Researcher: The starting design is a nanobody against a DUF6572 domain-containing protein from Xanthomonadaceae.

Target: MSEFDLDNKHPIPDLGVIDVNSVKKDAGAELHIVIATPLQADERSLERLIRKIEAYLGYIQSDEYSRQCGTPSASTTRIVVDIHPESDRMAFELLSRSRDWVTDNGATLVVAPLDLTPLQ

Starting nanobody: EVQLQASGGGFVQPGGSLRLSCAASGYTFRTSAMGWFRQAPGKEREFVSAISGKDPSITYYADSVKGRFTISRDNSKNTVYLQMNSLRAEDTATYYCAPNPLNDGLRSVSAYYYWGQGTQVTVSS

Backbone model:
């Protein structure tokens, strides 16, 4: 694991893992990128976001994915970015601009701002 | 993860030629645009050339290199090339390659999020 891949203090702490993998019964998967603290728009943060997405696209093309999730389909394979709503607008813009990149590589990008409503 | 290895630099006299190569490893090279940038000591990194990932016939060049440099790619080898002809002293710099997976803003350094190691080109008599 390279020194760049792990930074426990960063909103994207680990580039080497799939944060959450959720297999659906109707032939699909949701792969979650979890950004639980506000992501800023500094160059390092944007690089980490791009590298995280790239790693997910690599995983869906792997034999491991096929074994765990069955026959992949770009229409049923989703990369879901669960992102802190106070993240910088430029991070949301980068995600919006990344949709075609993700589609061209076999998945659908979904941006899901985290619901920070307190629980009772 | 995309990994980038630029090579082919060297020492050459004015009017000479060099061919730079950038071997990329990674999951999305085939769809990514690729750019060449250069940086001379004490100067900012500047755009040299880029080639679209989706349509390799779409290429861009800085005005200072048009007609002298040619960018190309070979997706079967995950490699982008920069053929540099009619080299001048002002072309002396470290040359870097970088991917642009979004294929947008190909001339802008801000559209390139990480960089390969550079290769030195020195043009001197």
């Amino acid at each position: 694991m390279s020194e760049f891949d792990l930074d426990n203090k960063h909103p994207i702490p680990d580039l080497g893992v799939i944060d959450v993998n959720s297999v659906k019964k109707d032939a699909g998967a949701e792969l979650h990128i979890v950004i639980a603290t506000p992501l800023q728009a500094d160059e390092r943060s944007l690089e980490r976001l791009i590298r995280k997405i790239e790693a997910y696209l690599g995983y869906i093309q792997s034999d491991e994915y096929s074994r765990q999730c069955g026959t992949p389909s770009a229409s049923t394979t989703r990369i879901v970015v669960d992102i802190h709503p106070e993240s910088d607008r430029m991070a949301f813009e980068l995600l919006s601009r990344s949709r075609d990149w993700v589609t061209d590589n076999g998945a659908t990008l979904v941006v899901a701002p985290l619901d920070l409503t307190p629980l009772q | 993860e995309v990994q980038l290895q630029a090579s082919g630099g060297g020492f050459v006299q004015p009017g000479g030629s060099l061919r730079l190569s950038c071997a990329a490893s990674g999951y999305t090279f085939r769809t990514s645009a690729m750019g060449w940038f250069r940086q001379a000591p004490g100067k900012e990194r500047e755009f040299v050339s880029a080639i679209s990932g989706k349509d390799p016939s779409i290429t861009y060049y800085a005005d200072s290199v048009k007609g002298r440099f040619t960018i190309s790619r070979d997706n079967s080898k995950n490699t982008v090339y920069l053929q540099m002809n009619s080299l001048r002293a002002e072309d002396t710099a470290t040359y870097y390659c970088a991917p642009n997976p979004l294929n947008d803003g190909l001339r802008s350094v801000s559209a390139y999020y990480y960089w390969g190691q550079g290769t030195q080109v020195t043009v001197s008599s």

How does it sit?

Modeller: It lies across target helices. Its CDR1 loop meets the target's Glu54, Trp101 and Asn105, while Lys54 in CDR2 forms a salt bridge with the target's Asp104. CDR3 covers a hydrophobic patch including the target's Leu46, Ile50 and Leu94. Numbering is sequential along each chain, rather than by an antibody scheme. All structures and binding effects here are computed, and would take experiments to confirm.

Researcher: The first round changes the binder's threonine 28 to serine and tyrosine 114 to tryptophan. What do the originals touch?

Modeller: Thr28 hydrogen-bonds to the target's Glu54 and Trp101 and also meets Leu57 and Asn105. Tyr114 rests on the target's Glu47, Ile50 and Arg51. The pair is predicted to weaken binding. Ser28 keeps fewer contacts, Trp114 trades Glu47 and Ile50 for Glu54, and the binder's Tyr113 leaves Leu46 and Leu94. The larger ring may displace CDR3, but either replacement could be responsible.

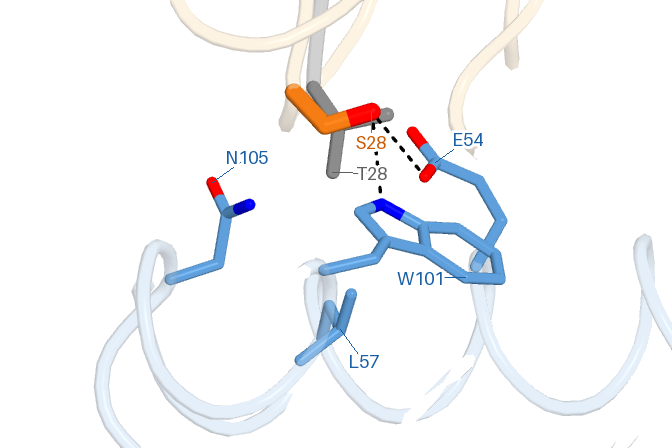
Threonine 28 to serine, with the old side chain gray, the new one orange, and the target's Glu54, Leu57, Trp101 and Asn105 blue. Each close-up shows one of several predicted models, with close polar atoms joined by dashes; the text follows the consensus of the predictions, so the two can differ.

Researcher: What about proline 101 to leucine with tyrosine 114 to arginine?

Modeller: The binder's Pro101 lies against the target's Trp101, and Tyr114 against Glu47, Ile50 and Arg51. This variant is predicted to bind far more weakly, and has no reliable placement from which to read contacts. Losing proline may loosen the loop, or arginine may repel Arg51.

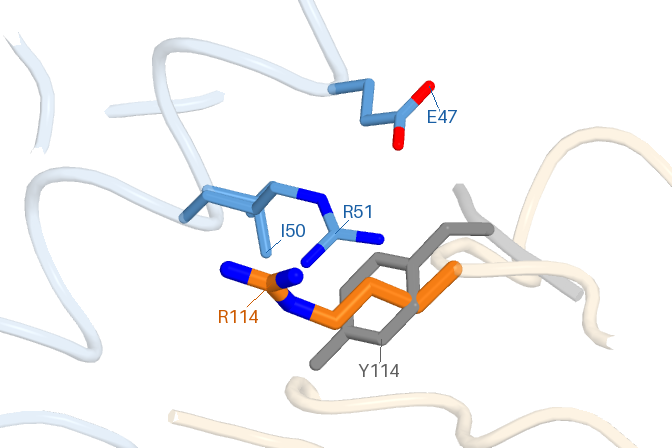
Tyrosine 114 to arginine, overlaid on the earlier design's pose, with the target's Glu47, Ile50 and Arg51.

Researcher: And alanine 111 to tyrosine, in CDR3?

Modeller: Ala111 has no lasting contact with the target. Predicted affinity stays about the same. The tyrosine reaches the target's Arg97, but that apparently adds little, so the starting design remains the baseline.

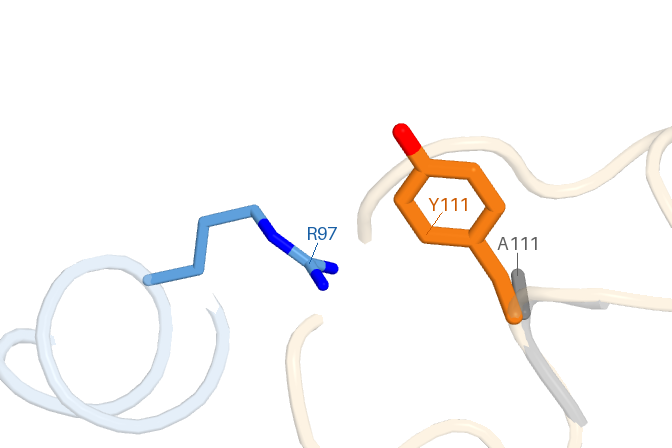
Alanine 111 to tyrosine, with the target's Arg97.

Researcher: Next is tyrosine 114 to leucine, at the spot facing the target's Glu47, Ile50 and Arg51.

Modeller: That is expected to enhance affinity, and it becomes the baseline. Leucine keeps those neighbours, although the binder's Thr28 loses a hydrogen bond to Glu54. A smaller nonpolar side chain may fit better against Ile50 and the carbon stems of the charged residues.

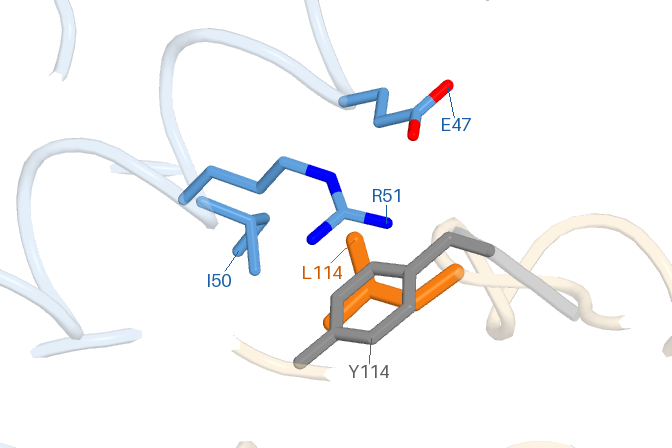
Tyrosine 114 to leucine, with the target's Glu47, Ile50 and Arg51.

Researcher: At that same spot, what does leucine 114 to arginine do?

Modeller: It is predicted to weaken binding, so leucine stays. Arginine forms a salt bridge with the target's Glu54, but leaves Ile50 and brings positive charge close to Arg51. Backbone hydrogen bonds from the binder's Val2 and Tyr27 also disappear. Repulsion and lost packing probably outweigh the bridge.

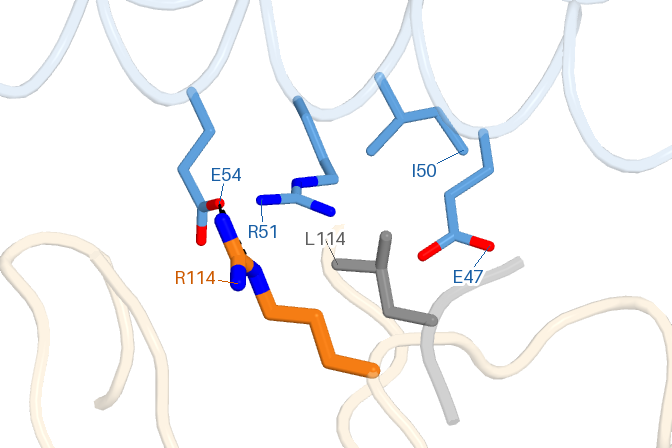
Leucine 114 to arginine, with the target's Glu47, Ile50, Arg51 and Glu54.

Researcher: What about its neighbour, tyrosine 113 to phenylalanine?

Modeller: Tyr113 covers the target's Leu46, Ile50 and Leu94 and hydrogen-bonds to Arg97. Little change in binding is predicted, and the baseline stands. Phenylalanine loses the hydrogen bond but keeps the packing, suggesting that the ring matters more than the hydroxyl.

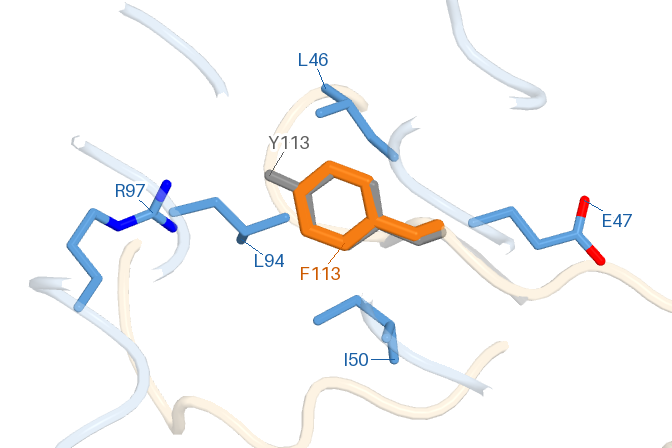
Tyrosine 113 to phenylalanine, with the target's Leu46, Glu47, Ile50, Leu94 and Arg97.

Researcher: The next round pairs glycine 26 to tyrosine with valine 109 to leucine.

Modeller: Gly26, in CDR1, only grazes the target's Glu54, and Val109, in CDR3, has no regular target partner. Together the replacements are predicted to strengthen binding, and both enter the baseline. Tyr26 lies against Glu54, and the binder's Thr28 regains its hydrogen bond there. Leu109 still makes no stable contact, so the added ring is the likelier cause, though this round cannot separate them.

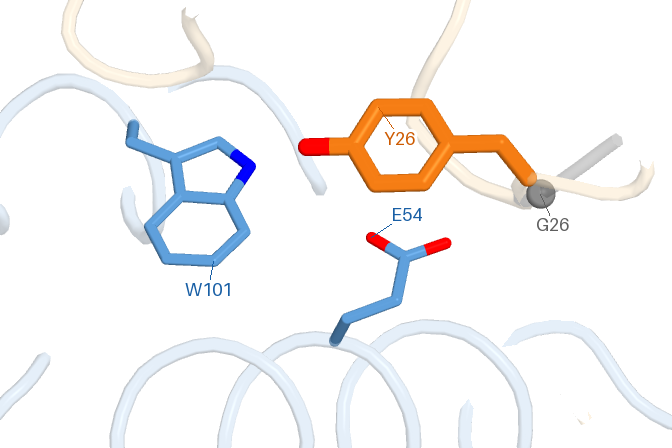
Glycine 26 to tyrosine, with the target's Glu54 and Trp101.

Researcher: Suppose alanine 111 to tyrosine comes together with tyrosine 113 to phenylalanine?

Modeller: Ala111 sits clear of the target, and Tyr113 covers its Leu46, Ile50 and Leu94. Affinity is expected to stay roughly level, so neither is kept. Phe113 preserves the packing, and Tyr111 both touches and hydrogen-bonds to Arg97. Extra contact with that arginine again seems to offer little.

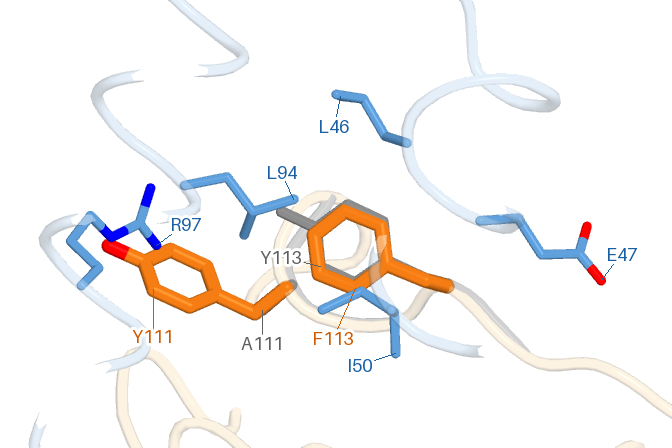
Tyrosine 113 to phenylalanine and alanine 111 to tyrosine, with the target's Leu46, Glu47, Ile50, Leu94 and Arg97.

Researcher: How about leucine 102 to phenylalanine with serine 108 to leucine?

Modeller: Both are in CDR3. Leu102 nestles against the target's Leu94, Arg97, Ser98 and Trp101, while Ser108 has no consistent contact. The variant is predicted to bind about as tightly as the baseline, which stays. Phe102 gains Ile50 and loses Trp101, perhaps an even trade, and Leu108 finds no partner.

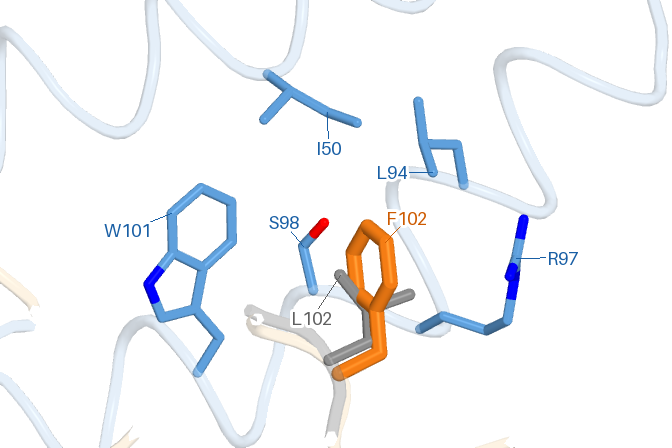
Leucine 102 to phenylalanine, with the target's Ile50, Leu94, Arg97, Ser98 and Trp101.

Researcher: And leucine 102 to phenylalanine with leucine 114 to tyrosine?

Modeller: Leu102 has the contacts just described, and Leu114 meets the target's Glu47, Ile50 and Arg51. This combination is expected to reduce affinity and is dropped. Phe102 makes the same trade as before, while Tyr114 misses Ile50. Since leucine alone outdid tyrosine there in the earlier prediction, position 114 is the likelier cause.

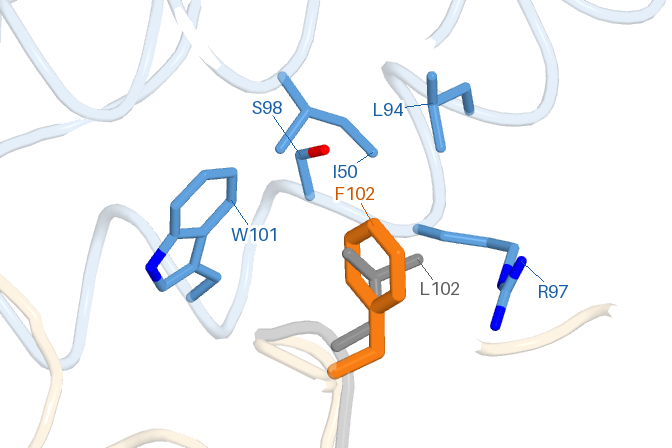
Leucine 102 to phenylalanine, with the target's Ile50, Leu94, Arg97, Ser98 and Trp101.

Researcher: What does tyrosine 113 to phenylalanine do alone on the current baseline, where it covers the target's Leu46, Ile50 and Leu94?

Modeller: Predicted binding is essentially unchanged, and tyrosine stays. Phenylalanine covers the same patch, so either ring appears to serve.

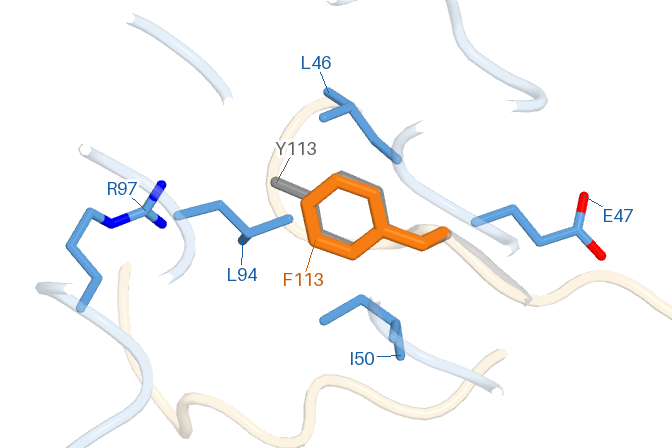
Tyrosine 113 to phenylalanine, with the target's Leu46, Glu47, Ile50, Leu94 and Arg97.

Researcher: Now combine tyrosine 26 to glycine with tyrosine 113 to phenylalanine.

Modeller: Tyr26 leans on the target's Glu54, and Tyr113 on the hydrophobic patch. The result is predicted to bind more weakly, so the baseline holds. Phe113 keeps its contacts, but Gly26 hardly reaches Glu54. CDR1 also rearranges, with Tyr27 losing its packing on Glu54 and Thr31 its hydrogen bond to the target's Asn105. Phe113 alone is neutral, which points to the loss of Tyr26.

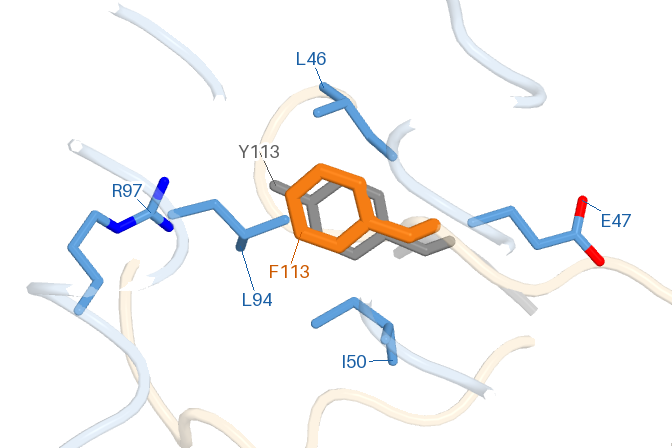
Tyrosine 113 to phenylalanine, with the target's Leu46, Glu47, Ile50, Leu94 and Arg97.

Researcher: What about threonine 28 to serine with leucine 102 to phenylalanine?

Modeller: Thr28 hydrogen-bonds to the target's Glu54 and Trp101 and touches Leu57 and Asn105. Leu102 meets the target's Leu94, Arg97, Ser98 and Trp101. The pair is predicted to strengthen binding, and both join the baseline. Ser28 keeps the hydrogen bonds with less packing, while Phe102 again swaps Trp101 for Ile50. Those contacts don't clearly explain the gain, and neither replacement appears alone in any round.

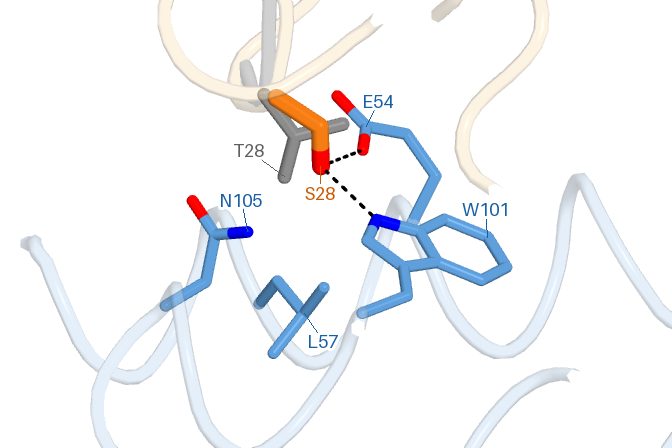
Threonine 28 to serine, with the target's Glu54, Leu57, Trp101 and Asn105.

Researcher: And tyrosine 26 to arginine with tyrosine 113 to asparagine?

Modeller: Tyr26 rests on the target's Glu54, and Tyr113 spans Leu46, Ile50 and Leu94. A large drop in affinity is expected, so both tyrosines stay. Arg26 forms a salt bridge with Glu54, but the binder's Val2 and Tyr27 lose backbone hydrogen bonds. Small, polar Asn113 retains only Ile50. Uncovering the hydrophobic patch is a plausible cause, though both replacements may contribute.

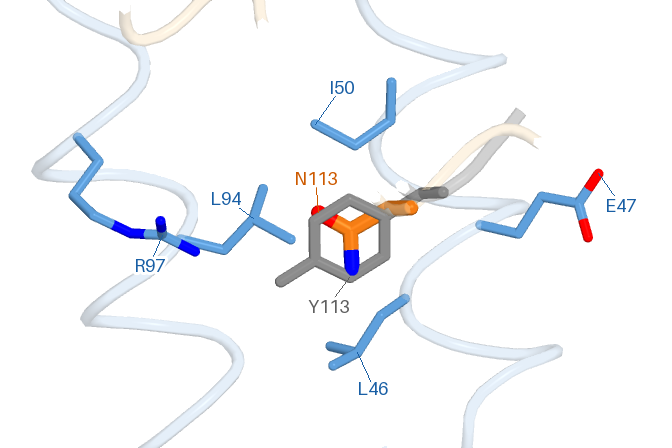
Tyrosine 113 to asparagine, with the target's Leu46, Glu47, Ile50, Leu94 and Arg97.

Researcher: What of alanine 111 to aspartate with leucine 114 to lysine?

Modeller: Ala111 just brushes the target's Arg97, and Leu114 sits against Glu47, Ile50 and Arg51. These replacements are predicted to weaken binding greatly and are not kept. Asp111 forms a salt bridge with Arg97, but Lys114 gives up the packing and puts positive charge near Arg51. The binder's Tyr113 also slips off Leu46 and Leu94. The resemblance to Arg114 implicates lysine, without clearing aspartate.

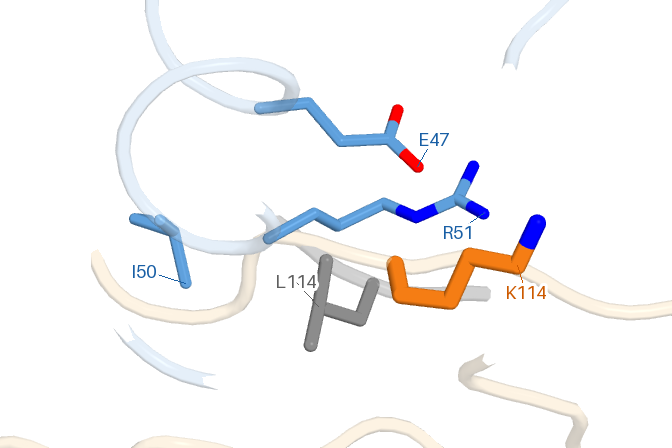
Leucine 114 to lysine, with the target's Glu47, Ile50 and Arg51.

Researcher: Which design comes out best overall?

Modeller: The one carrying glycine 26 to tyrosine, threonine 28 to serine, leucine 102 to phenylalanine, valine 109 to leucine and tyrosine 114 to leucine. It is predicted to bind far more tightly than the start, with a confidently modelled interface.

Final nanobody: EVQLQASGGGFVQPGGSLRLSCAASYYSFRTSAMGWFRQAPGKEREFVSAISGKDPSITYYADSVKGRFTISRDNSKNTVYLQMNSLRAEDTATYYCAPNPFNDGLRSLSAYYLWGQGTQVTVSS

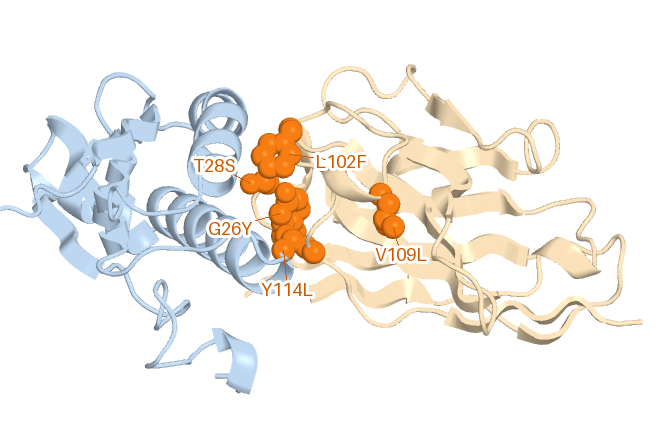
The whole final complex, with the target pale blue, the binder pale orange, and side chains that differ from the start as orange spheres.

Researcher: So what does this target want from a binder?

Modeller: The predictions favor nonpolar cover around the target's Ile50. That means an aromatic ring at binder position 113, reaching Leu46 and Leu94, and leucine at 114 beside Arg51. In CDR1 they favor tyrosine at 26 against the target's Glu54, and a small hydroxyl side chain at 28 hydrogen-bonding to Glu54 and Trp101. Position 102 takes a hydrophobic residue, with phenylalanine showing a gain only alongside Ser28. The best design also keeps Pro101 against the target's Trp101, and Lys54 paired with the target's Asp104.

They disfavor positive charge or a bulky ring at 114, glycine at 26, and probably a small polar residue at 113. Added contact with the target's Arg97 brings no predicted benefit, and none of the new salt bridges makes up for the packing lost with it.